# Shaping a minibinder for an ABM domain-containing protein

How does a small helical protein hold a surface where charged and greasy groups lie side by side? The target, an ABM domain-containing protein from Acidobacteriota, poses this problem: its site mixes arginines, lysines and glutamates with exposed isoleucines and aromatic rings. A partner must cover nonpolar surface while compensating any polar group it takes away from water.

Target sequence, possibly one domain of the protein: MFAHVWRMRGKRKKAEDYEKFGRQITLSTLKKIDGCLDAYFLKVAEARKPEYLWVVLWRDQEALEAARTSPAWREQIKKFETGKFYKTIPIEWVCESLGSFEEPGAPKSAKAEKSPKAEKAEDGAPPREGGRKAFAPPTP

Starting binder, 82 residues: MSEAEEEADREFQAKLARFRDNAEKVLDDGTPEEQKRVDEIVDKVNKLLNADRYDPAIRAKIVPLFEQGLVVYREFLERKSQ

This is the structural model for those sequences.
């Protein structure tokens, strides 16, 4: 699983228009793209100026690269450019997922160790700290 | 990727990061005229990056735009130092 992460500073005058665009156009477009598993449209809390983070989850890197050239994505990008919502050059990262806790709705692990003989195998207790600091590498 | 291709990519990424940082400063603190010039350059860079950010031919079109941004940034710094 790969994550495509973007940071974008928006124009103050365009903030409401962009937030509507992101919710109504960008999320809908991503939902239709094969290999897009989920998408999070985030606004930086307590920022004085509009600042946004996108976290888009992809099945694999091939799906992400195919999406960049898809007609649906290209159409969305043209609308985004026409709207002139960005203040600066977005910063982006393409990240390989190193782990998460179990996904909602996924089958429970059949290896949930409930028998006395198997309880010594504690590989099912994920660390809570592992993933979050990996999202924000320094700018290159 | 060859060593030459890796070095070219590092140079491009360094120029892009510097352009972005300089542009943010002008857009935050510049005059309306300085902000308009930088906004137009940023728009052109973004459109080229959105077309194909890894294509060497596209990157060659972006590099002159970095130079235009640097001109505005130097004028901005000179004005602020007065």
């Amino acid at each position: 699983m790969f994550a495509h992460v973007w940071r974008m500073r928006g124009k103050r005058k365009k903030a409401e228009d962009y937030e509507k665009f992101g919710r109504q156009i960008t999320l809908s477009t991503l939902k239709k793209i094969d290999g897009c598993l989920d998408a999070y449209f985030l606004k930086v809390a307590e920022a004085r100026k509009p600042e946004y983070l996108w976290v888009v989850l992809w099945r694999d890197q091939e799906a992400l690269e195919a999406a960049r050239t898809s007609p649906a994505w290209r159409e969305q990008i043209k609308k985004f450019e026409t709207g002139k919502f960005y203040k600066t050059i977005p910063i982006e990262w393409v990240c390989e997922s190193l782990g998460s806790f179990e996904e909602p709705g996924a089958p429970k692990s059949a290896k949930a160790e409930k028998s006395p003989k198997a309880e010594k195998a504690e590989d099912g207790a994920p660390p809570r700290e592992g993933g979050r600091k990996a999202f924000a590498p320094p700018t290159p | 990727m060859s060593e030459a291709e890796e070095e070219a990519d590092r140079e491009f990424q360094a120029k892009l990061a510097r352009f972005r940082d300089n542009a943010e400063k002008v857009l935050d603190d510049g005059t309306p005229e300085e902000q308009k010039r930088v906004d137009e350059i940023v728009d052109k860079v973004n459109k080229l990056l959105n077309a194909d950010r890894y294509d060497p031919a596209i990157r060659a079109k972006i590099v002159p735009l970095f130079e235009q941004g640097l001109v505005v940034y130097r004028e901005f710094l000179e004005r602020k130092s007065q």

All structures and binding changes here are computational predictions rather than experimental observations. Mutations are always in the binder, and each design is made from and compared with the baseline, the best design so far.

## Design 1: Glu24Asp, Val42Thr, Arg53Phe

Glu24 in helix 1 forms salt bridges with the target's Arg7 and Arg9 and touches its Thr88. Val42 in helix 2 rests on the target's Tyr86, Thr88 and Ile89, while the loop residue Arg53 pairs with target Glu92 near the like-charged target Arg68. What follows from changing all three?

Prediction: Affinity decreases sharply, and no reliable complex emerges. A shorter acid, a hydroxyl in a nonpolar contact and a lost charge could each contribute.

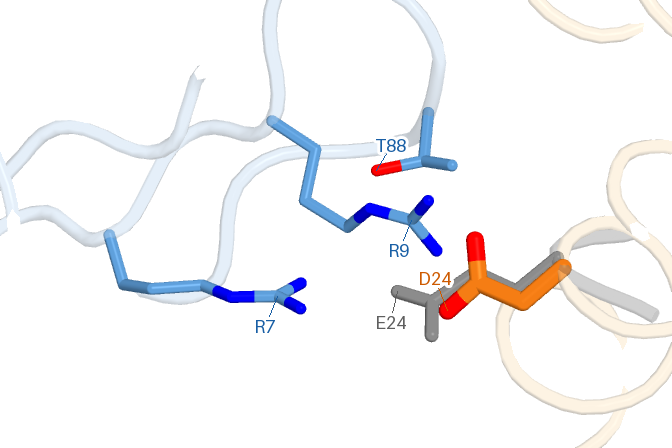
Glu24Asp, overlaid on the baseline pose near target Arg7, Arg9 and Thr88, with the old side chain gray, the new one orange and target residues blue. Here and below, any dashes link polar atoms that lie close in one sampled model; the description keeps to bonds found in a majority of the models.

## Design 2: Arg20Trp, Asp28Glu

In helix 1, Arg20 lies against the target's Ile89 and Ile91 and hydrogen-bonds to the Ile89 backbone. Asp28 pairs with the target's Arg9, Lys49 and Lys87. How do two larger side chains fare?

Prediction: The pair is predicted to weaken binding greatly, leaving the binder's placement uncertain. This design cannot separate the effects of the bulky ring and the longer acid.

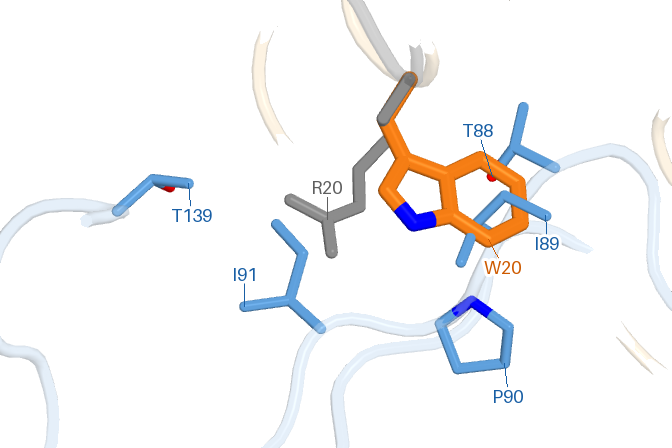
Arg20Trp, overlaid on the baseline pose beside target Thr88, Ile89, Pro90 and Ile91.

## Design 3: Asp28Glu

Asp28 has three positive partners, the target's Arg9, Lys49 and Lys87. What does one extra methylene do alone?

Prediction: Affinity falls steeply, again without a dependable pose. This mutation could therefore account for design 2 without the tryptophan. The charge is unchanged, so side-chain geometry probably matters.

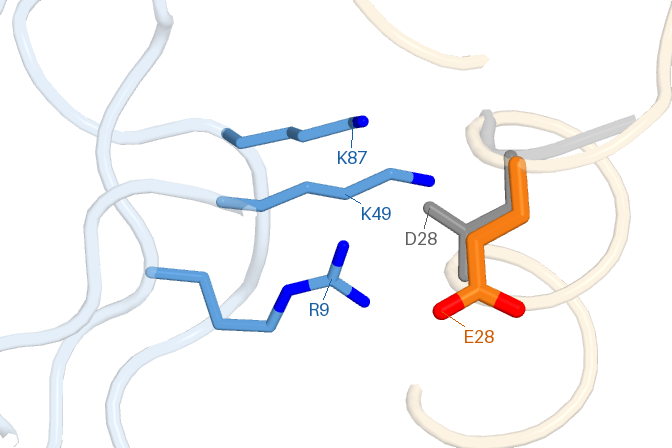
Asp28Glu, overlaid on the baseline pose among target Arg9, Lys49 and Lys87.

## Design 4: Asp39His

Asp39 in helix 2 forms a salt bridge with the target's Lys11. How does histidine compare?

Prediction: Binding is expected to be much weaker, and the complex is poorly defined. A mostly neutral histidine presumably cannot replace the attraction to lysine.

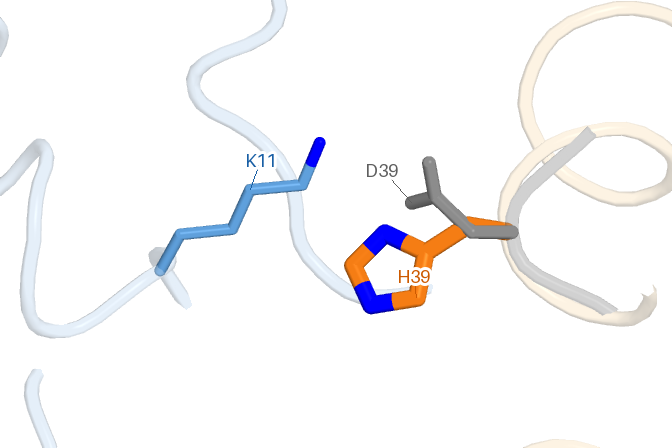
Asp39His, overlaid on the baseline pose next to target Lys11.

## Design 5: Lys47Trp

Lys47 in helix 2 leans against the target's Glu81. What happens with an aromatic ring here?

Prediction: Affinity drops a long way, with no trustworthy docking. Trading a flexible positive chain for a bulky neutral one may suit the neighbouring acid poorly. The starting design remains the baseline.

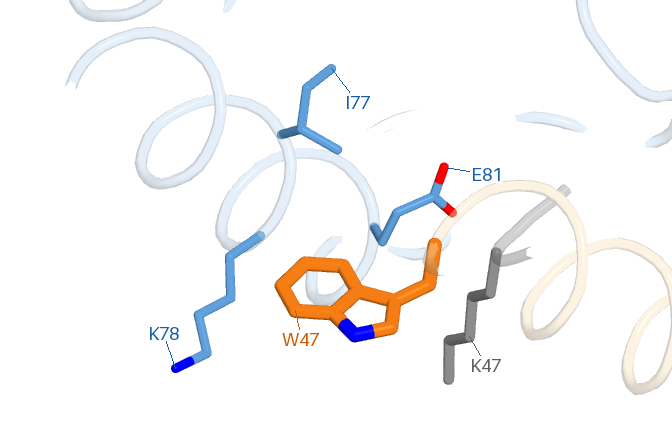
Lys47Trp with target Ile77, Lys78 and Glu81.

## Design 6: Ala17Glu, Asn46Val

Ala17 in helix 1 has no lasting target contact. Asn46 in helix 2 touches the target's Tyr86 and Ile89 and hydrogen-bonds to its Thr88 backbone. What comes of adding a charge and removing an amide?

Prediction: The pair is predicted to strengthen binding greatly, and both mutations enter the baseline. Val46 keeps the Tyr86 and Ile89 contacts without the hydrogen bond, while Glu17 finds no steady partner. The binder shifts: its Leu16 reaches target Ile89 and its Glu24 settles against target Arg9, while Arg20 loses its packing on Ile89 and Asp28 its bridge to Arg9. Valine plausibly suits these nonpolar neighbours, though neither mutation is tested alone.

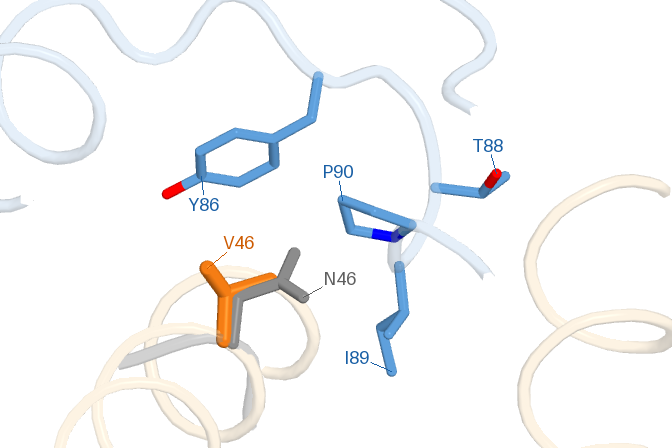
Asn46Val with target Tyr86, Thr88, Ile89 and Pro90.

## Design 7: Asp28Gly

Asp28 now pairs with the target's Lys49 and Lys87. What if its side chain is removed?

Prediction: Affinity decreases. Gly28 makes no steady contact, and the pose moves. Losing two salt bridges is the likely cost, and glycine also tends to destabilize helices.

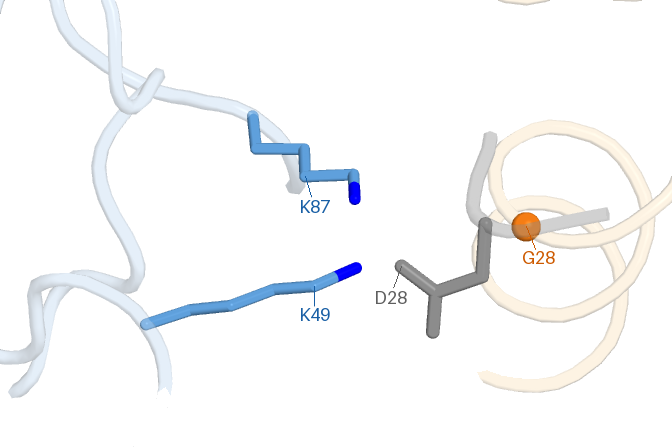
Asp28Gly with target Lys49 and Lys87.

## Design 8: Arg53Tyr

Arg53 lies against the target's Glu92 and pairs with it, but is also close to target Arg68. How does a neutral ring balance this attraction and repulsion?

Prediction: Tyrosine is predicted to weaken binding. The binder repositions, and Tyr53 meets the target's Phe135 instead. The aromatic contact apparently does not repay the lost salt bridge.

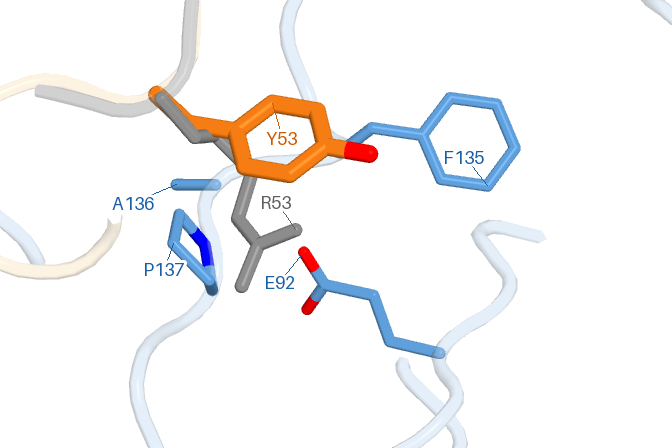
Arg53Tyr with target Glu92, Phe135, Ala136 and Pro137, the old binder overlaid on the new pose.

## Design 9: Arg20Val, Glu24Ala

Arg20 hydrogen-bonds to the backbone of target Ile89 and Pro90 and touches Ile91. Glu24 pairs with the target's Arg9 and contacts its Thr88. What do two small nonpolar residues do?

Prediction: Affinity decreases greatly, and no convincing pose remains. Alanine cannot pair with Arg9, and branched valine may fit poorly, but their shares are unknown.

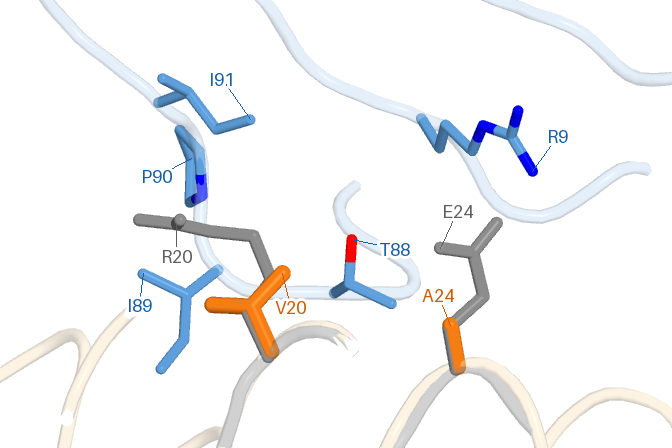
Arg20Val and Glu24Ala, overlaid on the baseline pose near target Arg9, Thr88, Ile89, Pro90 and Ile91.

## Design 10: Arg20Tyr

Arg20 reaches along the target's Ile89, Pro90 and Ile91. How does tyrosine fare on this stretch?

Prediction: Weaker binding is expected. Tyr20 rests on target Thr88, Ile89 and Pro90, but the pose shifts. Binder Leu16 and Phe19 leave Ile89, and Glu24 no longer packs against Thr88. The ring may prop helix 1 away from the target.

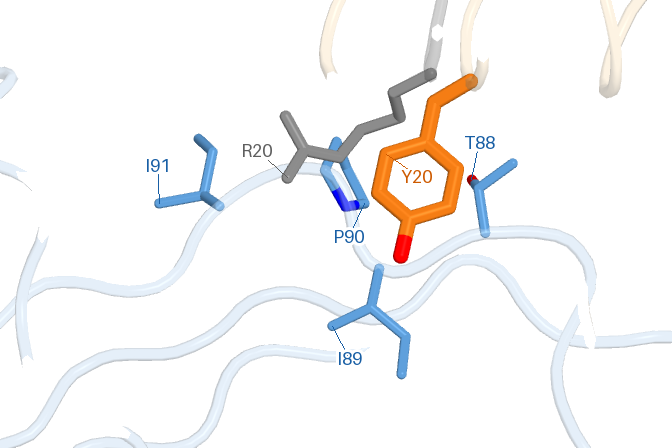
Arg20Tyr with target Thr88, Ile89, Pro90 and Ile91.

## Design 11: Arg20Ala

Arg20 supplies two hydrogen bonds to the target backbone and a contact with target Ile91. What if only a methyl group remains?

Prediction: Affinity increases, and Ala20 joins the baseline. It still touches Ile91 and makes a backbone hydrogen bond with target Thr88. As the pose adjusts, binder Val42 gains contact with target Ile89. A small residue probably allows a closer fit, which also suggests that losing arginine is not itself the problem in design 9.

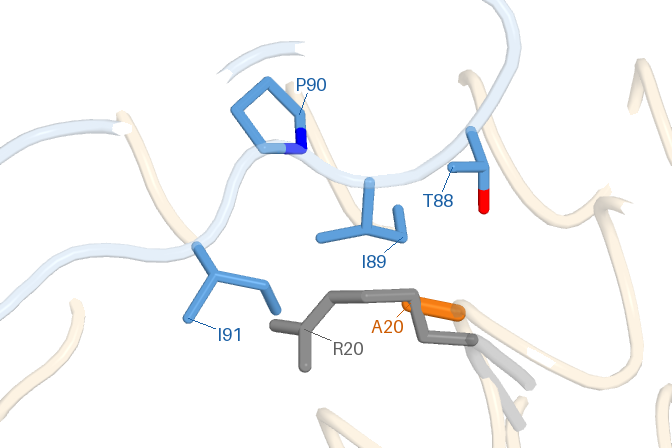
Arg20Ala with target Thr88, Ile89, Pro90 and Ile91.

## Design 12: Arg53Lys

Arg53 both packs against and pairs with the target's Glu92. Is lysine equivalent?

Prediction: The swap is predicted to weaken binding. Lys53 keeps the salt bridge but not the packing. In this setting, the slimmer side chain may cover Glu92 less well.

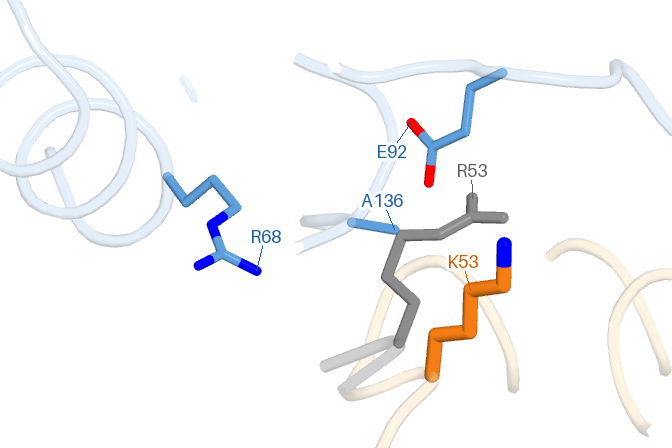
Arg53Lys with target Arg68, Glu92 and Ala136.

## Design 13: Glu6Tyr, Asp9Tyr, Asp21Arg

In helix 1, Glu6 and Asp9 have no steady target partners, while Asp21 pairs with the target's Arg9. What follows from replacing these three acids?

Prediction: Affinity decreases markedly. None of the new residues holds a contact. The pose shifts, giving binder Glu24 a bridge to target Arg7, and Asp28 a bridge to Arg9 and packing against Lys49. Reversing the charge beside Arg9 is a plausible cause, although the tyrosines may contribute.

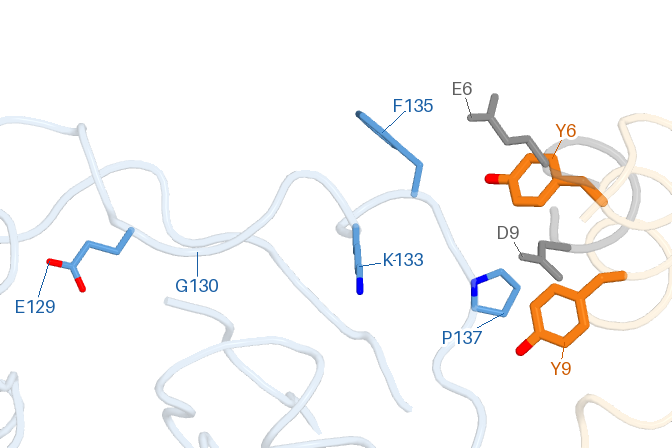
Glu6Tyr and Asp9Tyr with target Glu129, Gly130, Lys133, Phe135 and Pro137.

## Design 14: Val45Met, Arg53Lys, Glu67Asp

Val45 in helix 2 touches the target's Ile89, Arg53 pairs with its Glu92, and Glu67 in helix 3 has no lasting target contact. How does this combination fare?

Prediction: Together they are predicted to strengthen binding, and all three are carried forward. Met45 contacts Ile89, Lys53 both packs against and pairs with Glu92, and Asp67 stays out of contact. Binder Ala20 gains contact with target Ile89, and binder Asp43 with target Lys84. Since Arg53Lys alone is unfavorable, the gain seems to depend on the other mutations, perhaps on flexible methionine fitting around Ile89.

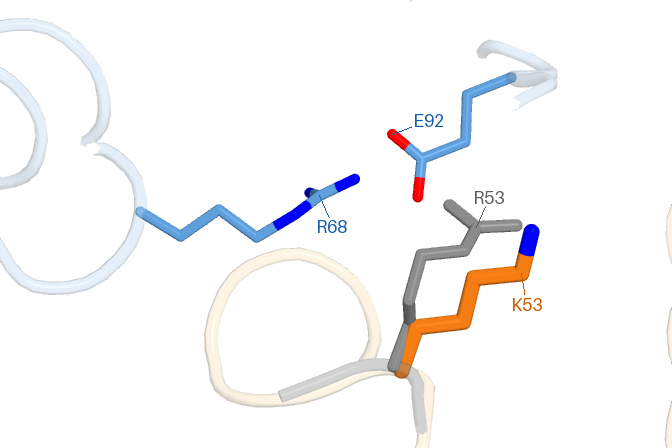
Arg53Lys with target Arg68 and Glu92.

## Design 15: Leu49His

Leu49 in helix 2 only grazes the target's Ile89. What does a polar ring do here?

Prediction: Affinity decreases. His49 contacts Ile89 and hydrogen-bonds to target Glu92, and binder Leu16 reaches target Ile91. However, binder Ala20 and Val42 lose Ile89, and Glu24 loses its packing against target Thr88. The new contacts appear to cost more than they add.

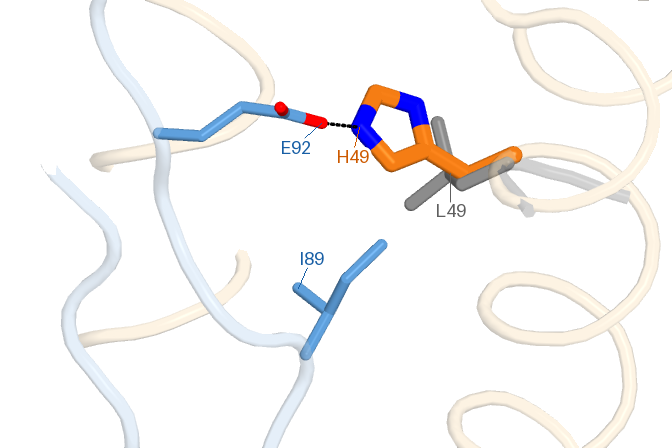
Leu49His with target Ile89 and Glu92.

## Design 16: Asp28Glu

Asp28 still pairs with the target's Lys49 and Lys87. How does the longer acid fare in the current baseline?

Prediction: It is predicted to weaken binding, though less severely than in design 3. Glu28 keeps both bridges and packs against Lys49, but binder Asp43 loses its packing on target Tyr86. The extra length may subtly disturb the fit elsewhere.

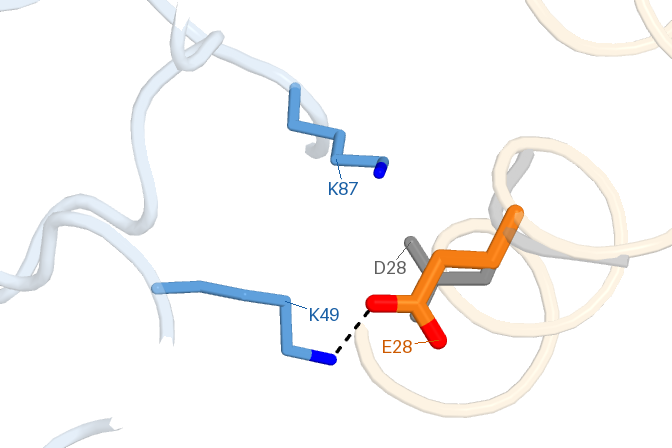
Asp28Glu with target Lys49 and Lys87.

## Design 17: Gln13His, Leu16Ile, Val46Ala

Gln13 in helix 1 hydrogen-bonds to the backbone of target Glu92. Leu16 touches the target's Ile89, and Val46 touches its Tyr86 and Ile89. What happens when all three are reshaped?

Prediction: A large loss of affinity is expected, with no reliable pose. Poorer coverage of Ile89 and a disturbed hydrogen bond are both possible causes.

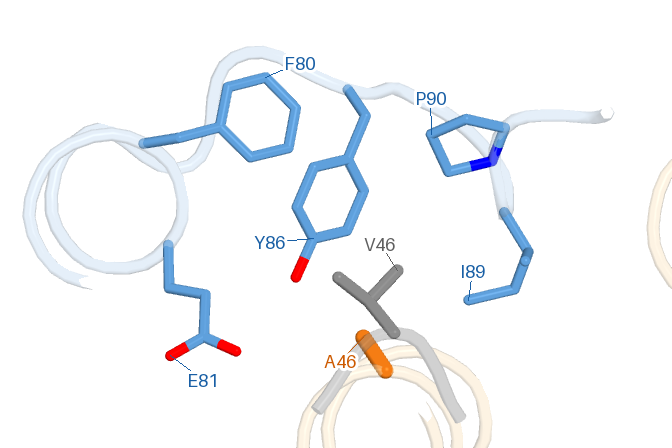
Val46Ala with target Phe80, Glu81, Tyr86, Ile89 and Pro90.

## The resulting binder

Design 14 is the best overall, carrying Ala17Glu, Arg20Ala, Val45Met, Asn46Val, Arg53Lys and Glu67Asp. Its predicted affinity is far above that of the starting design, and its interface is modelled with confidence. Here binder Glu17 touches target Ile91 and hydrogen-bonds to Trp93, and binder Asp9 pairs with target Arg132.

Final sequence: MSEAEEEADREFQAKLERFADNAEKVLDDGTPEEQKRVDEIVDKMVKLLNADKYDPAIRAKIVPLFDQGLVVYREFLERKSQ

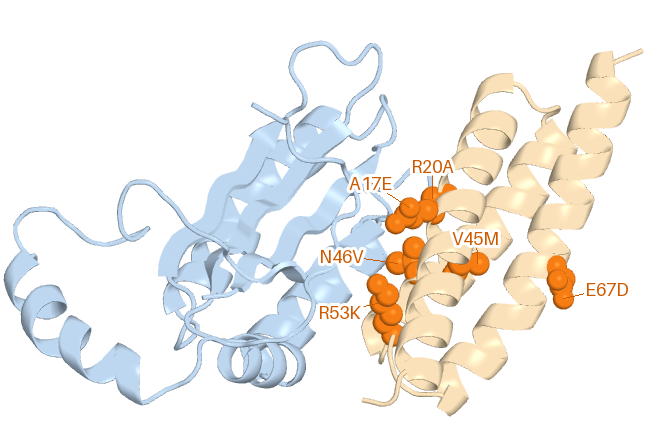
The whole final complex, with the target pale blue, the binder pale orange and side chains that differ from the start as orange spheres.

## What this target wants

The predictions favor a close nonpolar fit around the target's Ile89, supplied by binder Leu16, Phe19, Ala20, Val42, Met45 and Val46, with both valines also covering target Tyr86. Position 20 does best with small alanine.

Around this core they favor complementary charges: binder Asp21 and Glu24 for target Arg9, the short Asp28 for Lys49 and Lys87, Asp43 for Lys84, and a positive residue at 53 for Glu92. Binder Gln13 and Asn50 add hydrogen bonds to the target's Glu92 backbone and Glu81, respectively.

They disfavor aromatic rings at binder positions 20, 47 and 53, histidine at 39 or 49, and lengthening or removing the acid at 28. A new contact is worth little if it loosens the packing around the target's Ile89.